# Minibinder substitutions against a type III secretion system chaperone

The target is a type III secretion system chaperone from Hydrogenophaga.

Target sequence: MVSIPMHALNDASDARRLITQAGQRLAQITGITEVDDGSWCIDFDGGDGFAAEWSPGGSRLVLTADLGLPTPEGELSALNLALSYNALWREIGDLRIARDGDEGELMLIGELGPEDSEPETFNAALLHFVALRRWWADAIARAASANPAPPAPPGVMFERI

Starting binder: MKFTHERFREYKAIVRRGLEEEGVPVSGPRRELKQVMRAAVARAAAAGNEVAQAAQDEKTFRKLRRIALRKLQEEAR

Backbone model:
């Protein structure tokens, strides 16, 4: 017997269903607002959160979170840490850190697609994304510090820079 | 304040007007876009606009700004 998948993430309606069930199941989510068709603000406890937007051209749900603006003193260290993280493609997959224009804020970007359409997998990805956002925002804020380097980001055990 | 669909549309109108008044296209340099949009929100907030006042929180501003800019860019195509 061939199983037909019961879950999909192929359009904005699928994303809406998955986001809605995530808000119902995850106590850590304190608010979900679809601010425009296919664009959401997802709020977590502790005042954290991120945006989700459906990208129909790429057929992906794109997650974006602010990581803050590095201080002038910590800028080089923060950028080197981010570039080093991006080099870990085997471990981090579709996650990446980018800068929002010249001299702009750093951002965490993630993508979810059909492979993430099972609700437990989708929900785990949201929790992972917010945990990474928290870790990176703290790491960037401390980049100029004389303190020891922070522990490896959640889900990475192999390299530290 | 929660940013409902209606409140987001008002926010987008505020930033669209700001870009139009300054003659800055949505395809323009990111730094200039951010600066003009922030100033437009600040002026509307000073004039008593409740949506703009709520949007001045840094975390809120950055999230809404990015979504609004992308939507405005789509509209311009």
């Amino acid at each position: 017997m061939v199983s037909i998948p019961m879950h999909a993430l192929n359009d904005a309606s699928d994303a809406r269903r998955l986001i809605t069930q995530a808000g119902q199941r995850l106590a850590q989510i304190t608010g979900i607002t679809e601010v425009d068709d296919g664009s959401w603000c997802i709020d977590f406890d502790g005042g954290d959160g991120f945006a989700a937007e459906w990208s129909p051209g790429g057929s992906r749900l794109v997650l974006t979170a602010d990581l803050g603006l590095p201080t002038p003193e910590g800028e080089l260290s923060a950028l080197n840490l981010a570039l080093s993280y991006n080099a870990l493609w085997r471990e981090i997959g579709d996650l990446r850190i980018a800068r929002d224009g010249d001299e702009g804020e750093l951002m965490l970007i993630g993508e979810l697609g059909p492979e993430d359409s099972e609700p437990e997998t989708f929900n785990a990805a949201l929790l992972h994304f917010v945990a990474l956002r928290r870790w990176w925002a703290d790491a960037i804020a401390r980049a100029a510090s004389a303190n020891p380097a922070p522990p490896a980001p959640p889900g990475v055990m192999f390299e530290r820079i | 304040m929660k940013f409902t669909h209606e409140r987001f549309r008002e926010y987008k109108a505020i930033v669209r007007r700001g870009l139009e008044e300054e003659g800055v296209p949505v395809s323009g340099p990111r730094r200039e876009l951010k600066q003009v949009m922030r100033a437009a929100v600040a002026r509307a907030a000073a004039a008593g606009n409740e949506v703009a006042q709520a949007a001045q929180d840094e975390k809120t501003f950055r999230k809404l700004r990015r979504i609004a800019l992308r939507k405005l860019q789509e509209e311009a195509r």

All structures and effects on binding described here come from computer prediction, not from laboratory measurement.

## Helices 1 and 4 against the target's strands

What does T4→S/I67→P do to the starting binder? The calculation strongly disfavors this mutant and cannot place it reliably. Binder T4 only grazes target T33, whereas I67 rests on target V35 and E53. Proline probably disrupts helix 4, though the substitutions are not tested separately.

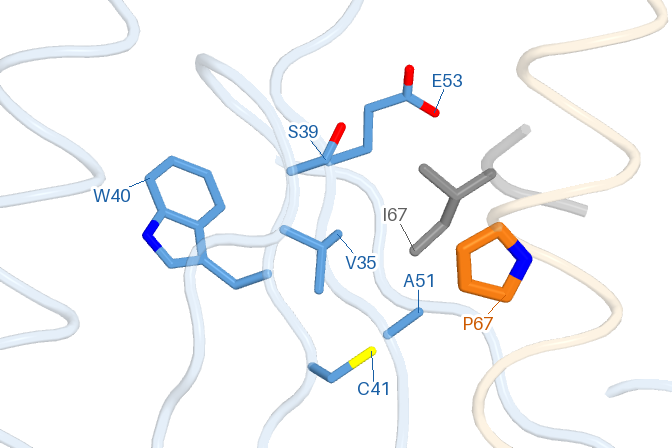
I67→P near target V35 and E53, with the old side chain gray, the new one orange and target residues blue. In every panel, a dashed line is a polar contact in that particular model; some don't hold up in repeat predictions, and the text doesn't count them.

How does H5→I/R66→M fare? It is predicted to be very harmful. In helix 1, isoleucine cannot make histidine's hydrogen bond to the backbone of target V35. In helix 4, methionine rests on target T64 and gives up arginine's salt bridges to target D66, D100 and E105. Either loss could matter.

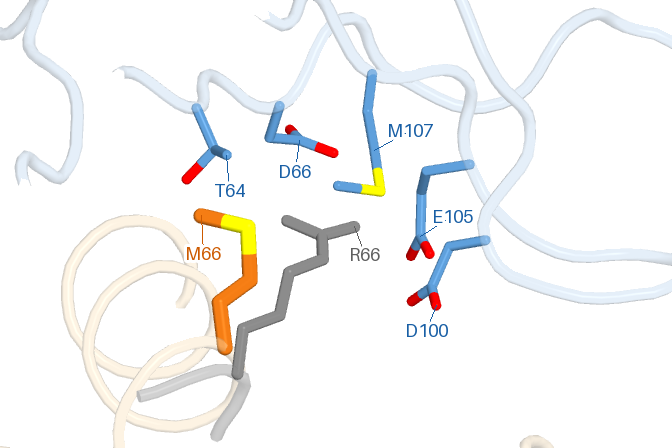
R66→M among target T64, D66, D100 and E105.

## Helices 2 and 4 along the target's loop and strands

What about R30→Q/K34→R, both in helix 2? The calculation favors this mutant, which becomes the parent sequence. Q30 still touches target G101 but loses the salt bridge to target D100. R34 keeps lysine's salt bridge and backbone hydrogen bond to D100, while dropping the bridge to target E105. Arginine's broad charged tip may suit this acidic loop, but the shorter list of contacts does not explain the gain.

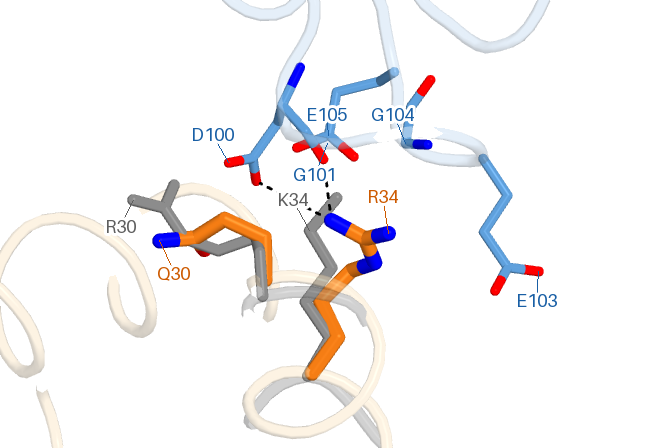
R30→Q and K34→R beside target D100, G101 and E105.

Can helix 4 take L64→K/R70→A/K71→L? The prediction is very harmful, with no trustworthy binding arrangement. In the parent sequence, L64 skims target C41, R70 pairs with target E53, and K71 hydrogen-bonds to target S39 and the D37 backbone. Alanine and leucine side chains cannot supply those polar links.

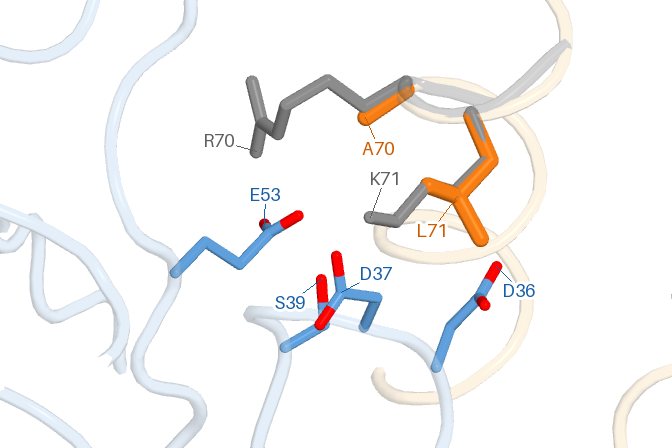
R70→A and K71→L overlaid on the parent's pose, near target D36, D37, S39 and E53.

What happens with K2→Y/R34→E? This mutant is heavily disfavored by the calculation. Binder K2, in the opening loop, hardly reaches target T33, and tyrosine finds no stable partner. E34 loses both of arginine's links to target D100, plausibly because the acidic loop repels another negative charge.

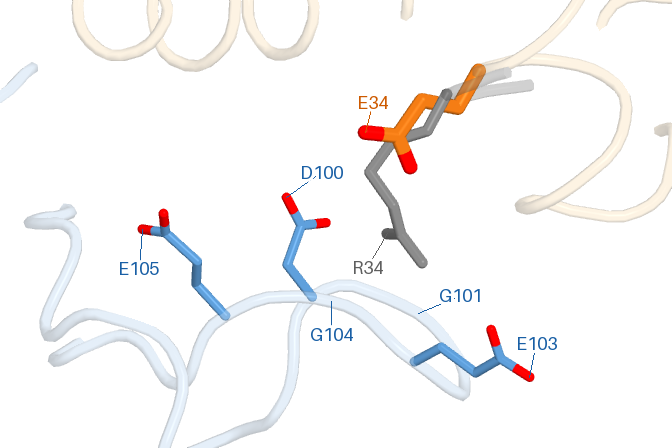
R34→E facing target D100, E103 and E105.

How does the model treat K63→H/E74→Y in helix 4? It predicts a very harmful change. Binder K63 lies on target C41 and A51 and pairs with D43, while the shorter, mostly neutral histidine rests on target F50 without that salt bridge. Y74 sits more fully on target P56 than glutamate does, apparently without compensating.

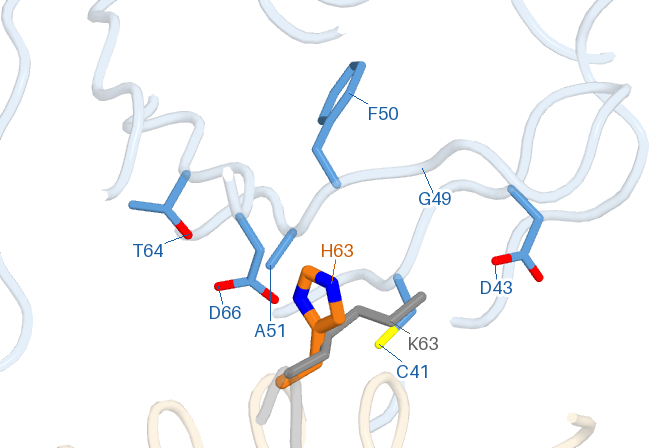
K63→H near target C41, D43, F50 and A51.

What comes of R31→L/E74→L? The calculation strongly disfavors it. In helix 2, L31 loses arginine's salt bridge to target E103 and only brushes target D102. L74 settles on target P56. The lost charge pair is a plausible cause, although binder R66 also loses its bridge to target E105.

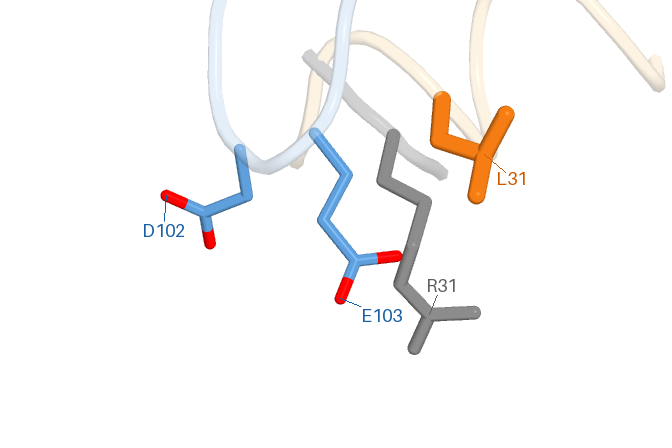
R31→L beside target D102 and E103.

What is the effect of R34→T/K63→M? It is predicted to be very harmful. Binder T34 no longer holds target D100. M63 lies against target C41 and F50 but cannot pair with D43. Binder K59 takes up that salt bridge, yet the loss of two positive side chains seems to outweigh it.

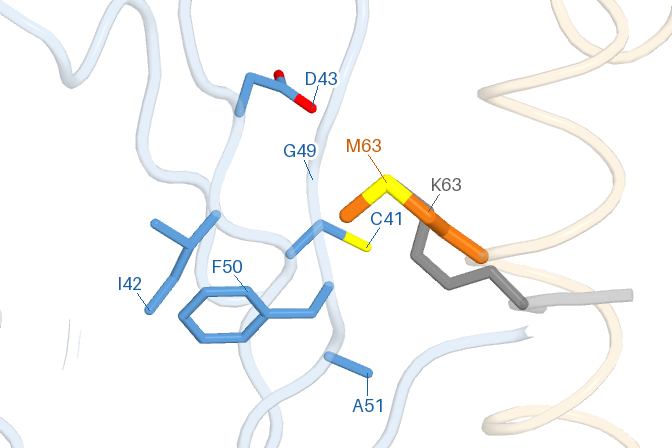
K63→M near target C41, D43 and F50.

Where does Q30→R/R66→Y lead? It is predicted to be harmless but no improvement, so the parent sequence stays. Binder R30 regains its salt bridge to target D100. Y66 replaces the bridge to target E105 with a hydrogen bond and lies against target T64 and M107. Position 66 can thus apparently do without a charge, at least alongside R30.

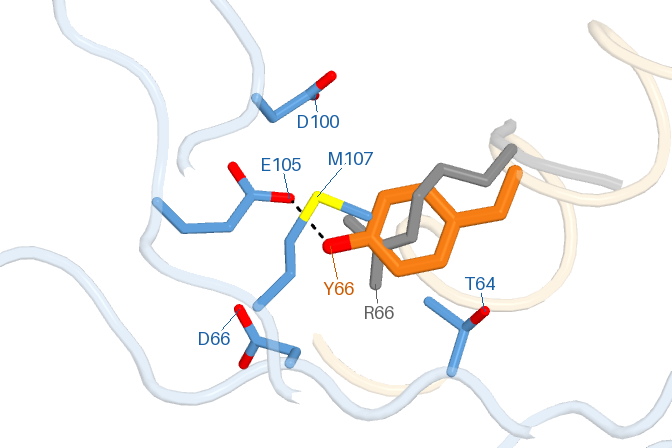
R66→Y among target T64, E105 and M107.

## Helix 1 and the start of helix 4

How does F3→L/F8→L turn out? The calculation strongly disfavors it and finds no dependable pose. In the parent sequence, F3 grazes target T33 and V35, while F8 in helix 1 covers target V35 and D36. The smaller leucines may fill this patch poorly or loosen the binder's own fold.

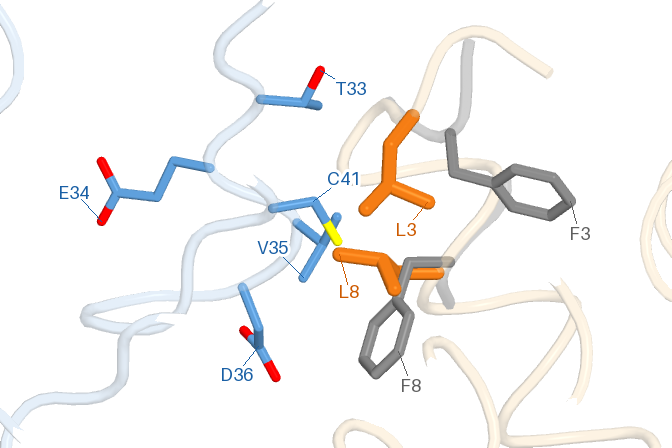
F3→L and F8→L overlaid on the parent's pose, near target T33, V35 and D36.

What does Y11→L/K63→R/R65→Y bring? It is predicted to be helpful and becomes the parent sequence. Binder position 11 has no lasting target contact either way. R63 preserves lysine's contacts with target C41, A51 and D43, and Y65 exchanges a salt bridge to target D100 for a hydrogen bond. Binder Q30 also gains a hydrogen bond to D100. No one substitution can be credited.

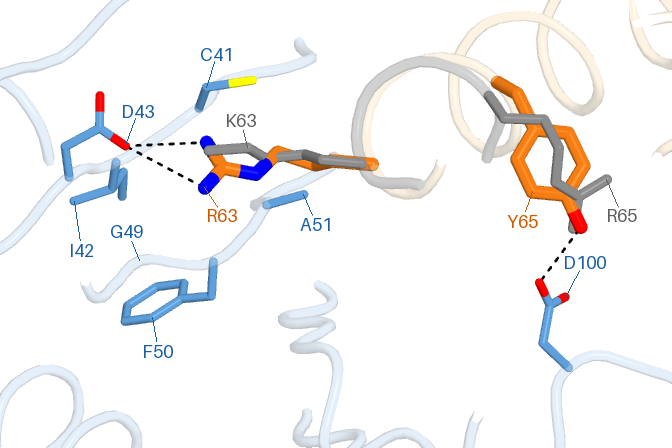
K63→R and R65→Y with target C41, D43, A51 and D100.

And K12→H/K59→E? The calculation disfavors this mutant. In helix 1, H12 loses lysine's salt bridge to target D36. In helix 4, E59 cannot donate the hydrogen bond that lysine gives to the backbone of target G47. Both lysines may therefore be useful.

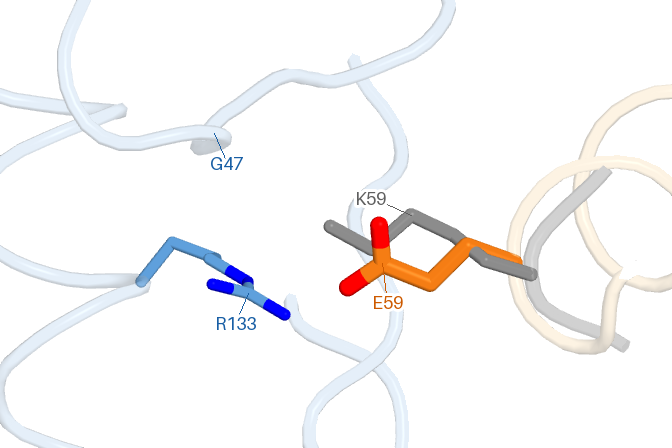
K59→E near target G47 and R133.

## Helix 2 and the polar contacts of helix 4

What follows from Q30→M/K59→G? The mutant is predicted to be harmful. Binder M30 still lies on target D100 and G101 but lacks glutamine's hydrogen bond. G59 has no side chain to reach target G47, and glycine may also weaken the helix.

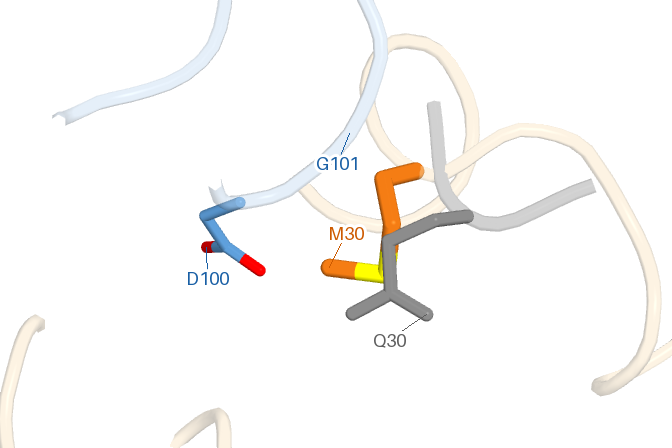
Q30→M against target D100 and G101.

How is Q30→Y/R31→H judged? It is strongly disfavored by the calculation. Binder Y30 keeps glutamine's contacts with target D100 and G101, and H31 loses only a glancing touch on target D102. Binder R34 and H5 lose hydrogen bonds to the target's D102 backbone and D36, respectively. These modest shifts do not readily explain so large a drop.

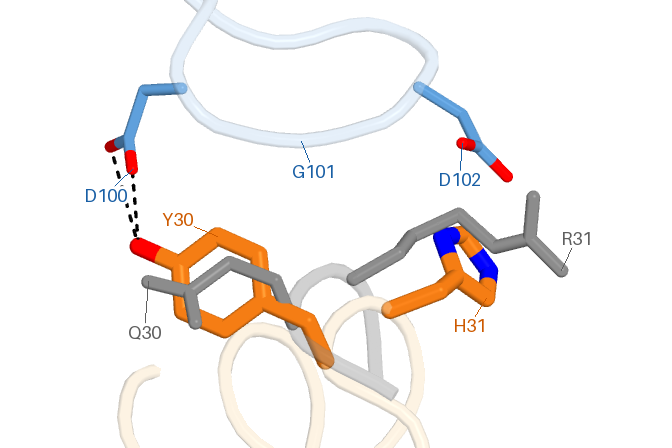
Q30→Y and R31→H beside target D100, G101 and D102.

What does F3→M/R34→P/R63→Q do? The model predicts it to be harmful, and the binder shifts on the target. M3 touches target V35 and hydrogen-bonds through its backbone to target T33. P34 rests on target D100 and G101 without arginine's polar links. Q63 leaves target D43 for T64, A65 and D66. Binder R38 now pairs with target D100, perhaps softening the loss.

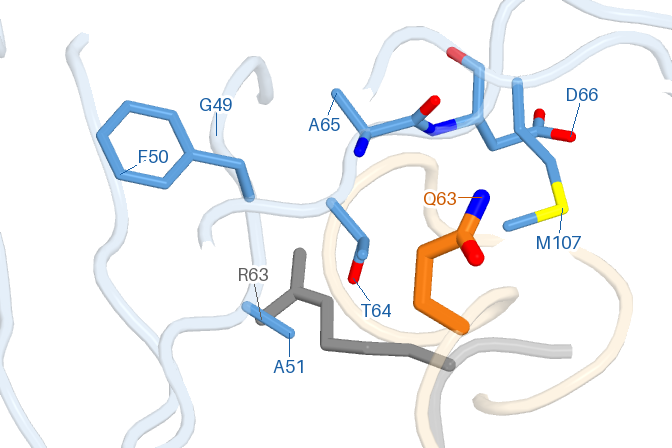
R63→Q near target A51, T64, A65 and D66.

What about K12→N/R31→H/R70→K? The predicted effect is very harmful. Binder N12 loses the salt bridge to target D36, while position 31 skims target D102 as before. K70 keeps a positive charge yet loses the bridge to target E53, suggesting that arginine's reach and shape matter there.

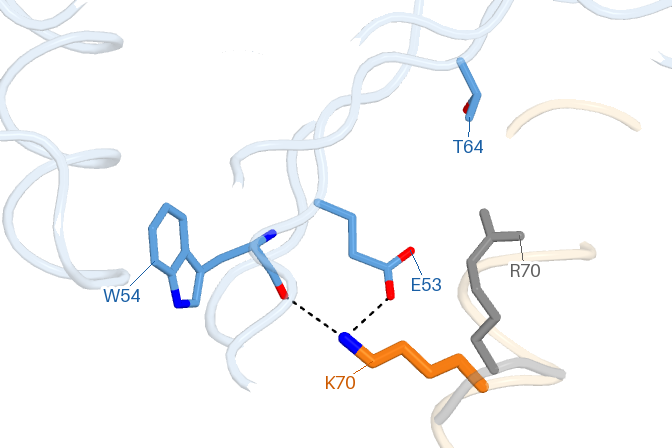
R70→K beside target E53 and W54.

How does V36→T/L72→M compare? The calculation favors it, making it the parent sequence. These binder positions, in helices 2 and 4, make no sustained target contact before or after. The contacts offer no explanation, though an effect on the binder's own packing is possible.

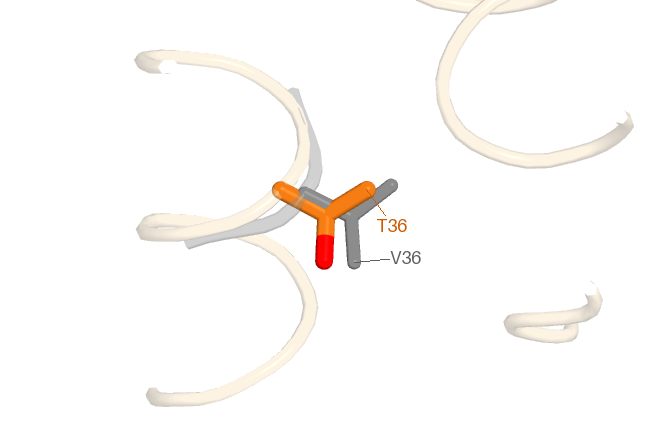
V36→T, with no target residue close enough to be drawn.

What happens with R63→M/L64→K/E74→R in helix 4? It is predicted to be very harmful, and no reliable pose emerges. In the parent sequence, R63 pairs with target D43, L64 grazes target V35 and C41, and E74 rests on target P56. Methionine cannot make that salt bridge, and K64 may bring charge into a nonpolar spot.

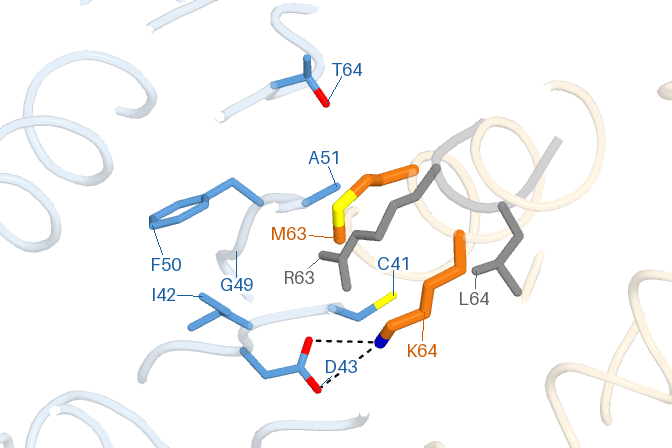
R63→M and L64→K near target C41, D43 and A51.

## What the predictions favor

The best design carries Y11→L/R30→Q/K34→R/V36→T/K63→R/R65→Y/L72→M. The calculation favors it by a wide margin over the starting binder and models its interface confidently.

Final binder: MKFTHERFRELKAIVRRGLEEEGVPVSGPQRELRQTMRAAVARAAAAGNEVAQAAQDEKTFRRLYRIALRKMQEEAR

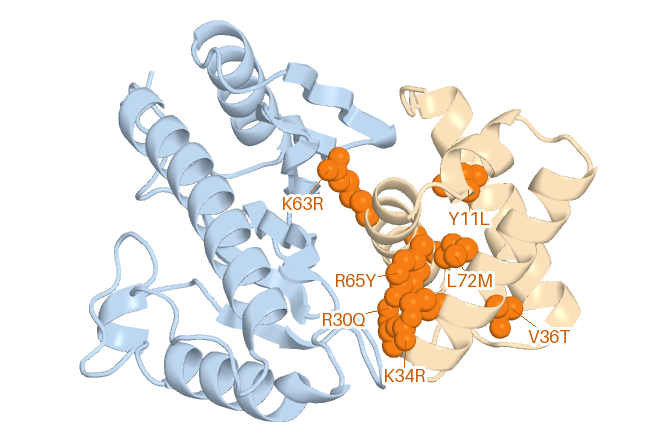
The final complex, with the target pale blue, the binder pale orange and side chains that differ from the start as orange spheres.

Because every mutant combines substitutions, preferences at single positions are inferences. The predictions favor long, positive side chains facing this acidic target: binder R34 at target D100, R31 near E103, R or K at 63 by D43, R70 at E53 and K12 at D36. Binder R62 and R66 also pair with target D66, though tyrosine is tolerated at 66 alongside R30.

Hydrogen-bonding groups complete the modelled interface, with binder Q30 and Y65 at target D100, H5 at D36, K59 at G47, and K71 at D37 and S39. Nonpolar binder F8 and I67 cover target V35.

The predictions argue against proline in the contacting helices, acid at binder position 34 or 59, lysine at 64, smaller replacements for the two phenylalanines, and removal of the positive charge at 12, 31, 34, 63 or 70.